User: What chemical problem does this site on a metallo-beta-lactamase domain-containing protein from Pseudomonadota pose for a 65-residue minibinder?

Target: MPGQMILQIWDVQHGACTMLTHESENGEQGRLAMIDSGDNGLTGWKPSTYIKRQLRRNVLDYLFITNADLDHISDLNNLWREGISVSSFYRNCSVSPEVLRIIKEANGELTDDIERYLALHNDYVYPLDAPFDQNMGGITATTFFNPYPRFYDTNNLSLVVFFEFGPFKILFPGDLEEDGWLAMLEQPAFRDRLADTTVLVASHHGRTNGYCQRIFDYFEPQVVVISDKSIVHTTQKPQYQYAAADNGVLVSNTTRRRRCLTTRKDGWILFKVSETGEYTVTTEYDG

Starting binder: MILKLKKNGKEVELPVDEDLESVEVDVLHIFITKSGSLIIIDEDGKAYKVNLPEEEMEEVKKELE

Advisor: The binder has to cover hydrophobic side chains while satisfying exposed backbone polar groups, on both a target helix (V99 to N107) and a target loop (Y148 to Y152). It faces them mainly with beta strands. All structures and outcomes here are model predictions, not measurements. Each step mutates the baseline, the best binder so far.

User: Would a variant with H29M, S35Y and S37M bind the target better or worse than the baseline?

Advisor: Worse, by prediction. In the baseline, binder H29 hydrogen-bonds to the backbone of target P149 and R150, binder S35 does likewise with target A106, and binder S37 only grazes A106. Methionine cannot replace histidine's bonds, which may matter, but the variant has no reliable placement to inspect.

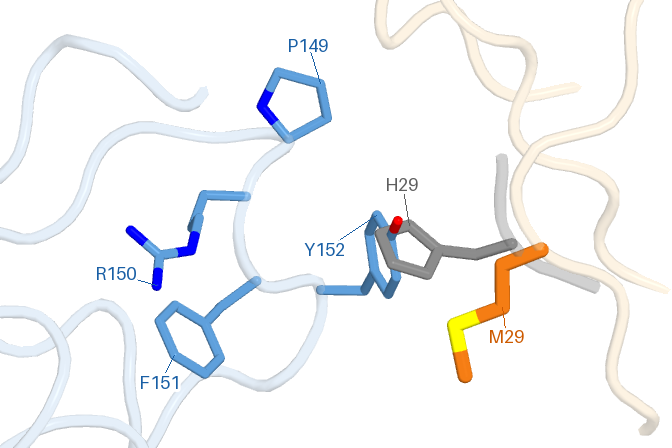
H29M is shown near target P149, R150, F151 and Y152, with the old side chain gray, the new one orange and target residues blue. In every panel, a dashed line is a polar contact in that particular model; the text goes by what most predictions agree on, which may be fewer bonds.

User: True or false: F31Y with K49D would cost some binding.

Advisor: True, binding is predicted to drop. Binder F31 rests against target Y152, and binder K49 against target A106. The new contacts are uncertain, but aspartate lacks lysine's long aliphatic stem and might be repelled by target E105.

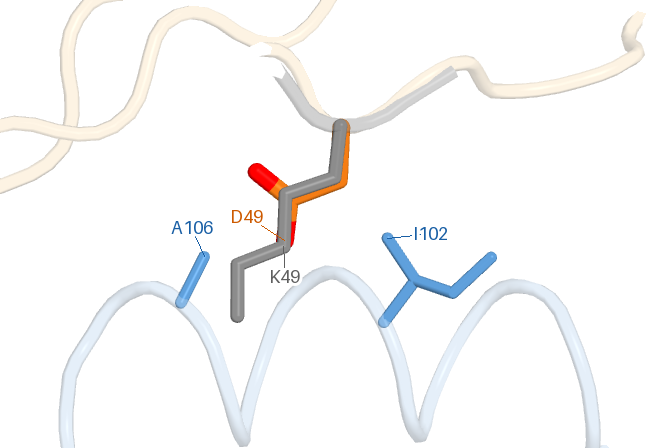
K49D is overlaid on the baseline pose beside target I102 and A106.

User: Does a variant with I39T, A47E and K49N bind less or more avidly?

Advisor: Less avidly, the model suggests. Binder I39 and K49 lie against target A106, and binder A47 against target V99 and I102. No dependable complex emerges, plausibly because polar replacements suit this hydrophobic helix face poorly.

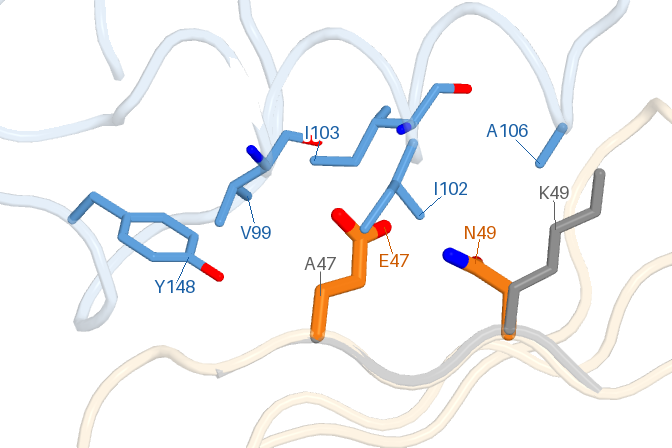
A47E and K49N are superimposed on the baseline pose with target V99, I102, I103, A106 and Y148.

User: Better or worse with H29F, F31W and E43Y?

Advisor: Predicted binding is worse. Binder H29 and F31 both touch target Y152, while binder E43 just brushes target P149. Phenylalanine keeps a ring but loses histidine's hydrogen-bonding nitrogens, and tryptophan may crowd Y152. With the variant's position unresolved, both explanations are conjecture.

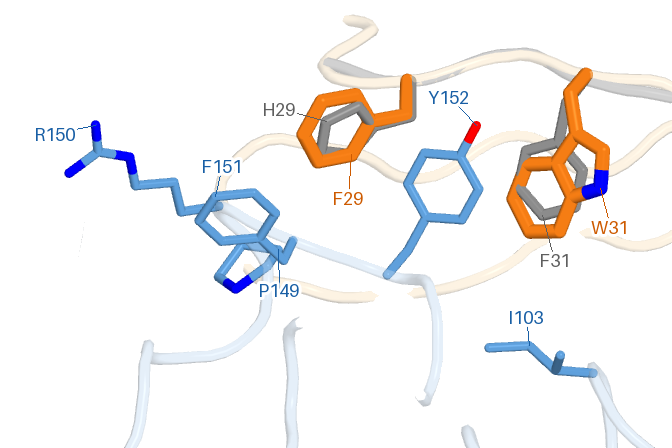
H29F and F31W are laid over the baseline pose near target I103, P149, R150, F151 and Y152.

User: True or false: I39V with I41M would weaken binding.

Advisor: False; computed binding is about the same, so the baseline stays. Binder position 39 trades target A106 for I102, and binder M41 keeps isoleucine's contacts with target Y148 and Y152 while adding I103.

Elsewhere, binder F31 reaches target A106, and binder K34 gains hydrogen bonds to the backbone of target A106 and N107. However, binder T33 loses its bond to A106, and binder S35 and A47 lose touch with target N107 and I102, respectively. Gains and losses may cancel.

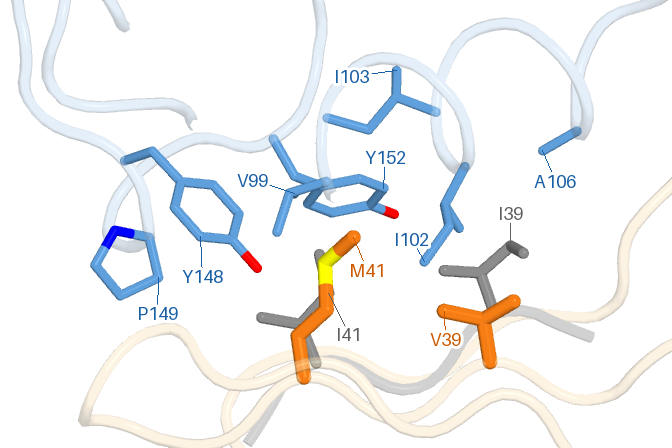
I41M and I39V appear with target V99, I102, I103, A106, Y148, P149 and Y152.

User: Is binding less or more avid with T33I, E43P and K49L?

Advisor: Less avid, as modelled. Binder T33 hydrogen-bonds to the backbone of target A106 and leans on A106 and N107. Isoleucine removes the hydroxyl and adds bulk, while proline constrains a binder loop and leucine removes the charge at binder position 49. Without a trustworthy pose, the cause stays open.

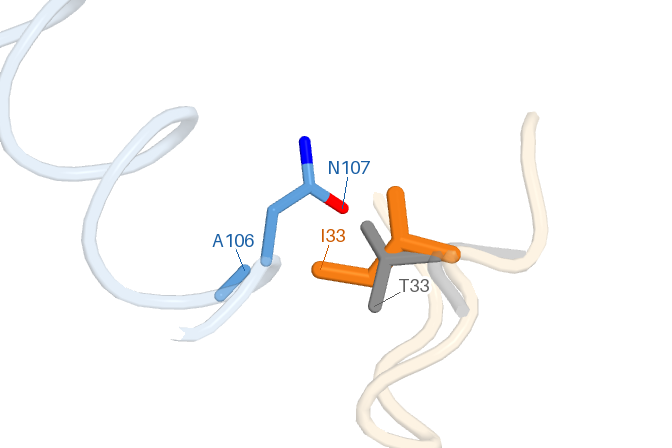
T33I is overlaid on the baseline pose beside target A106 and N107.

User: Would I39H with E43I bind better or worse?

Advisor: Worse, according to the model, which finds no convincing arrangement. Binder E43 has little contact to lose, whereas binder I39 sits on target A106. A polar ring may fit badly against that methyl group, although the mutations are not separated.

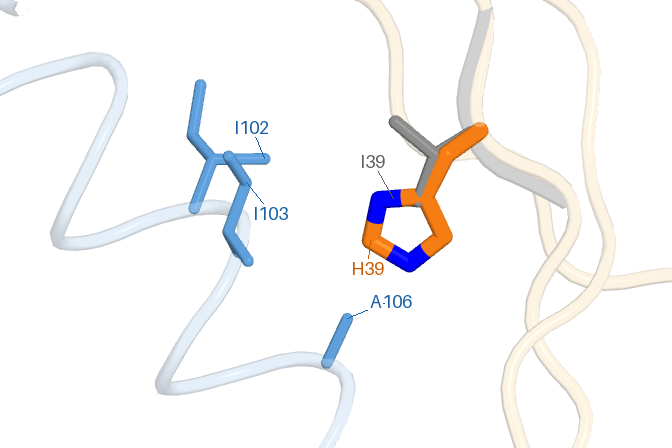
I39H is superimposed on the baseline pose with target I102, I103 and A106.

User: True or false: H29Y with I41Y would sacrifice binding.

Advisor: True, a loss is expected. Binder I41 nestles against target Y148 and Y152, and binder H29 bonds to the same loop's backbone. The new tyrosines cannot be placed with confidence; they may be too large to preserve that geometry.

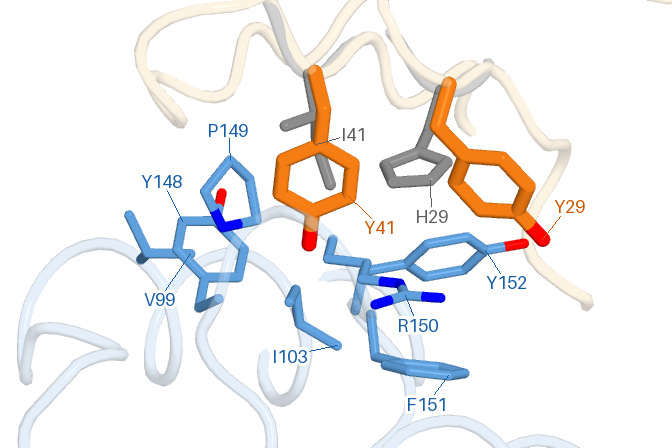
H29Y and I41Y are laid over the baseline pose near target V99, I103, Y148, P149, R150, F151 and Y152.

User: With K34E and A47E, does it bind less or more avidly?

Advisor: Less avidly, by prediction. Binder K34 only skims target N107, but A47E again puts a charge where alanine meets target V99 and I102. The cost of burying a carboxylate is a reasonable suspect, though no clear bound structure confirms it.

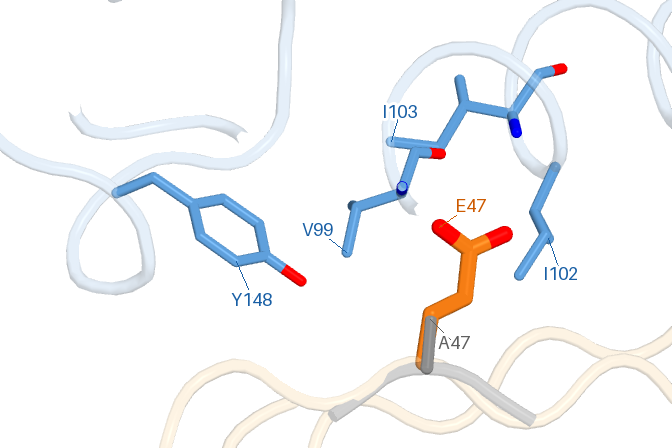
A47E is overlaid on the baseline pose beside target V99, I102, I103 and Y148.

User: Would the variant carrying F31D and G45V bind better or worse than the baseline?

Advisor: Worse in the model, with no settled binding mode. Aspartate removes the ring that meets target Y152. Binder G45 hydrogen-bonds through its backbone to target Y148, and valine may obstruct that approach or disfavor the required backbone shape.

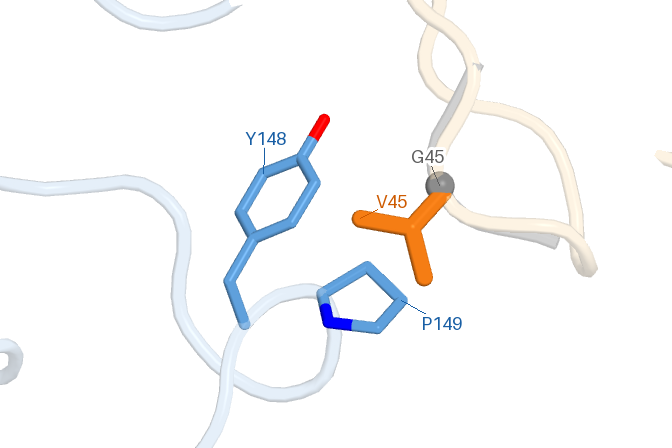
G45V is superimposed on the baseline pose with target Y148 and P149.

User: True or false: H29K, S35K and A47L would cost binding.

Advisor: True, computed binding falls. Flexible lysines replace two binder side chains that hydrogen-bond to target backbone, and leucine may overfill alanine's space against target V99 and I102. The new contacts are too uncertain to distinguish these effects.

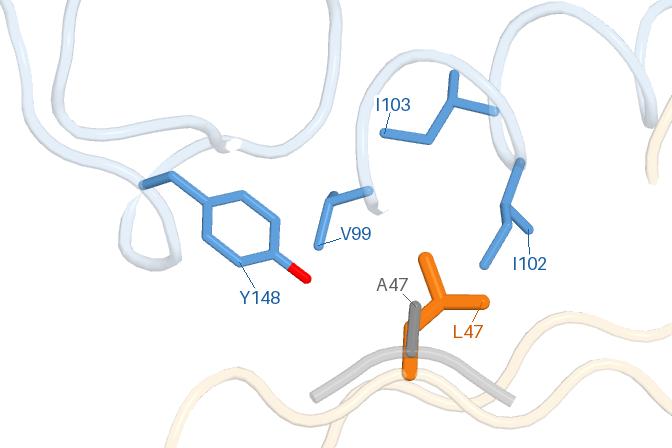
A47L appears with target V99, I102, I103 and Y148.

User: Less or more avid with S37W and I39Y?

Advisor: Less avid is the prediction. Binder S37 and I39 both lie by target A106, the serine scarcely touching it. Two large rings could hold the binder's sheet away from the helix, though the variant has no reliable pose.

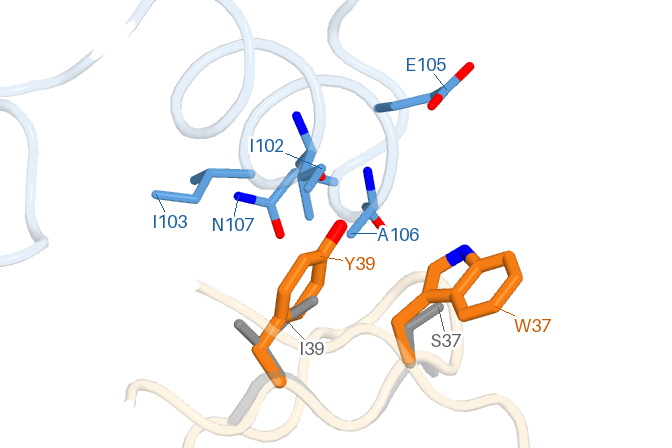
I39Y and S37W are laid over the baseline pose near target I102, I103, E105, A106 and N107.

User: Would T33G with S35T bind better or worse?

Advisor: Far better, by prediction, and this becomes the baseline. Binder G33 gives up threonine's hydrogen bond and hardly meets target A106 and N107. Binder T35 keeps serine's bond to the A106 backbone and its contact with N107, adding packing and a backbone-to-backbone bond with A106. Binder K34 also bonds backbone to backbone with A106 and rests on N107, while binder I39 reaches target I102.

Glycine may let the binder loop settle closer while threonine's methyl group improves the fit, but neither mutation can be credited alone.

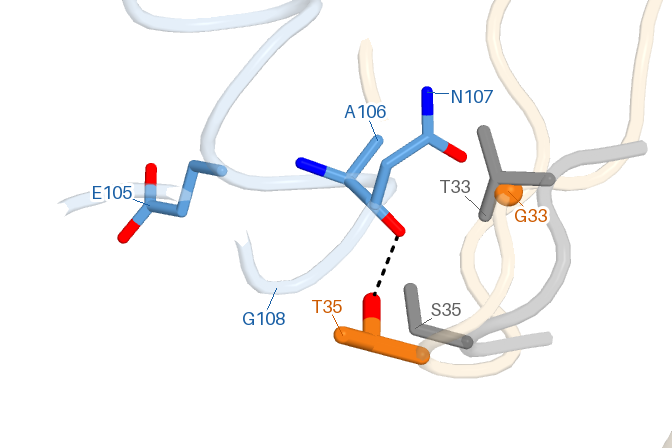
S35T and T33G appear with target E105, A106, N107 and G108.

User: True or false: adding P15E, E58K and E63K would reduce binding.

Advisor: False; predicted binding is retained at about the same level, and the mutations are not carried forward. Binder position 15 lies on a strand and positions 58 and 63 on the binder's helix, none in steady contact with the target before or after. Binder T35 loses its packing against target N107 without evident cost.

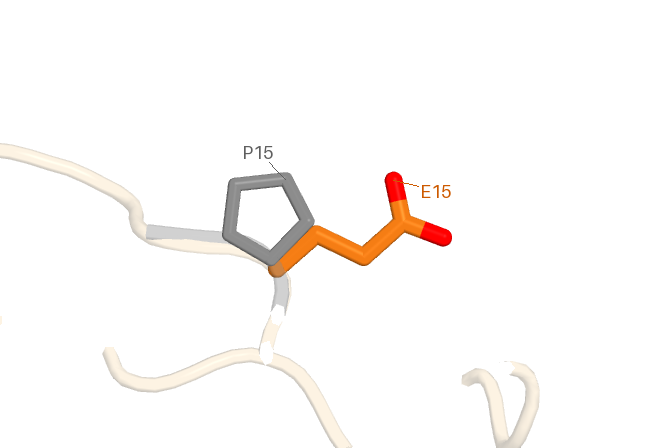
P15E is shown with no target residue close enough to draw.

User: With E18Q, I39V and E43K, does the design bind less or more avidly than the baseline?

Advisor: More avidly, the model predicts, so all three are kept. The contacts do not explain why. Binder loop position 18 has no steady contact either way, binder V39 touches target I102 and A106 less than isoleucine does, and binder position 43 still only brushes target P149. A less negative net charge might help, but that is inference.

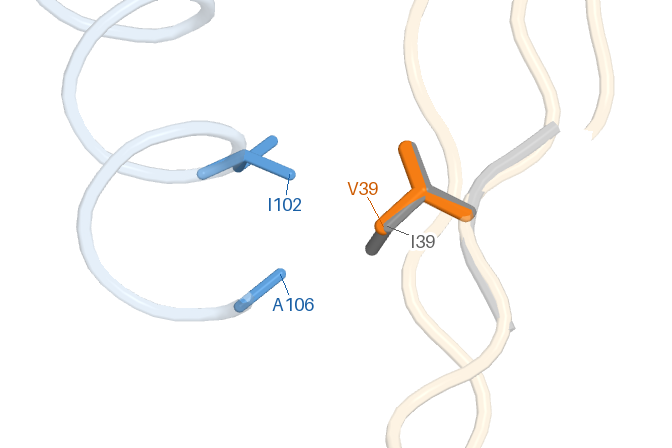
I39V appears with target I102 and A106.

User: Which design is best overall?

Advisor: The one carrying E18Q, T33G, S35T, I39V and E43K. It is predicted to bind far better than the start, with a confidently modelled interface.

Its sequence: MILKLKKNGKEVELPVDQDLESVEVDVLHIFIGKTGSLVIIDKDGKAYKVNLPEEEMEEVKKELE

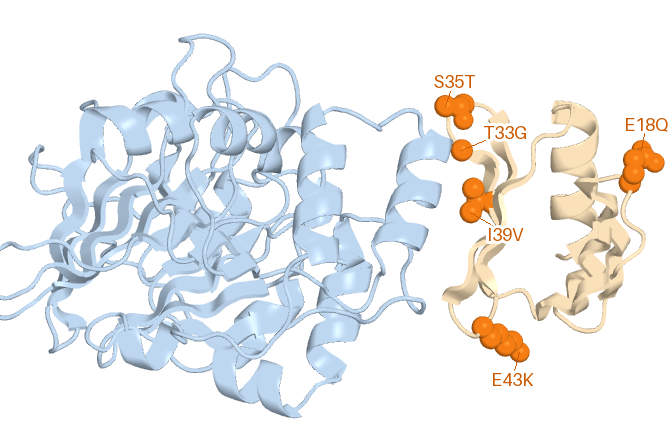
The whole final complex shows the target in pale blue, the binder in pale orange and side chains that differ from the start as orange spheres.

User: What does this target want from a binder?

Advisor: The predictions favor hydrogen bonds to its backbone, surrounded by compact packing. At target A106 and N107, they favor binder G33 paired with T35, with the backbones of binder K34 and T35 bonding to the helix end. Along that helix, small binder A47 meets target V99 and I102, and long, positive binder K49 lies on I102 and forms a salt bridge with target E105.

At the target loop, they favor binder H29 for backbone bonds, hydrophobic L28 against target P149, aromatic F31 against target Y152, and G45 bonding to target Y148. Binder position 41 appears to accept isoleucine or methionine, and position 39 isoleucine or valine.

They disfavor variants that replace binder H29 or F31, put rings at 39 or 41, or bring bulk to 45 and bulk or charge to 47. Because every step combines mutations, these preferences for single positions remain inferences.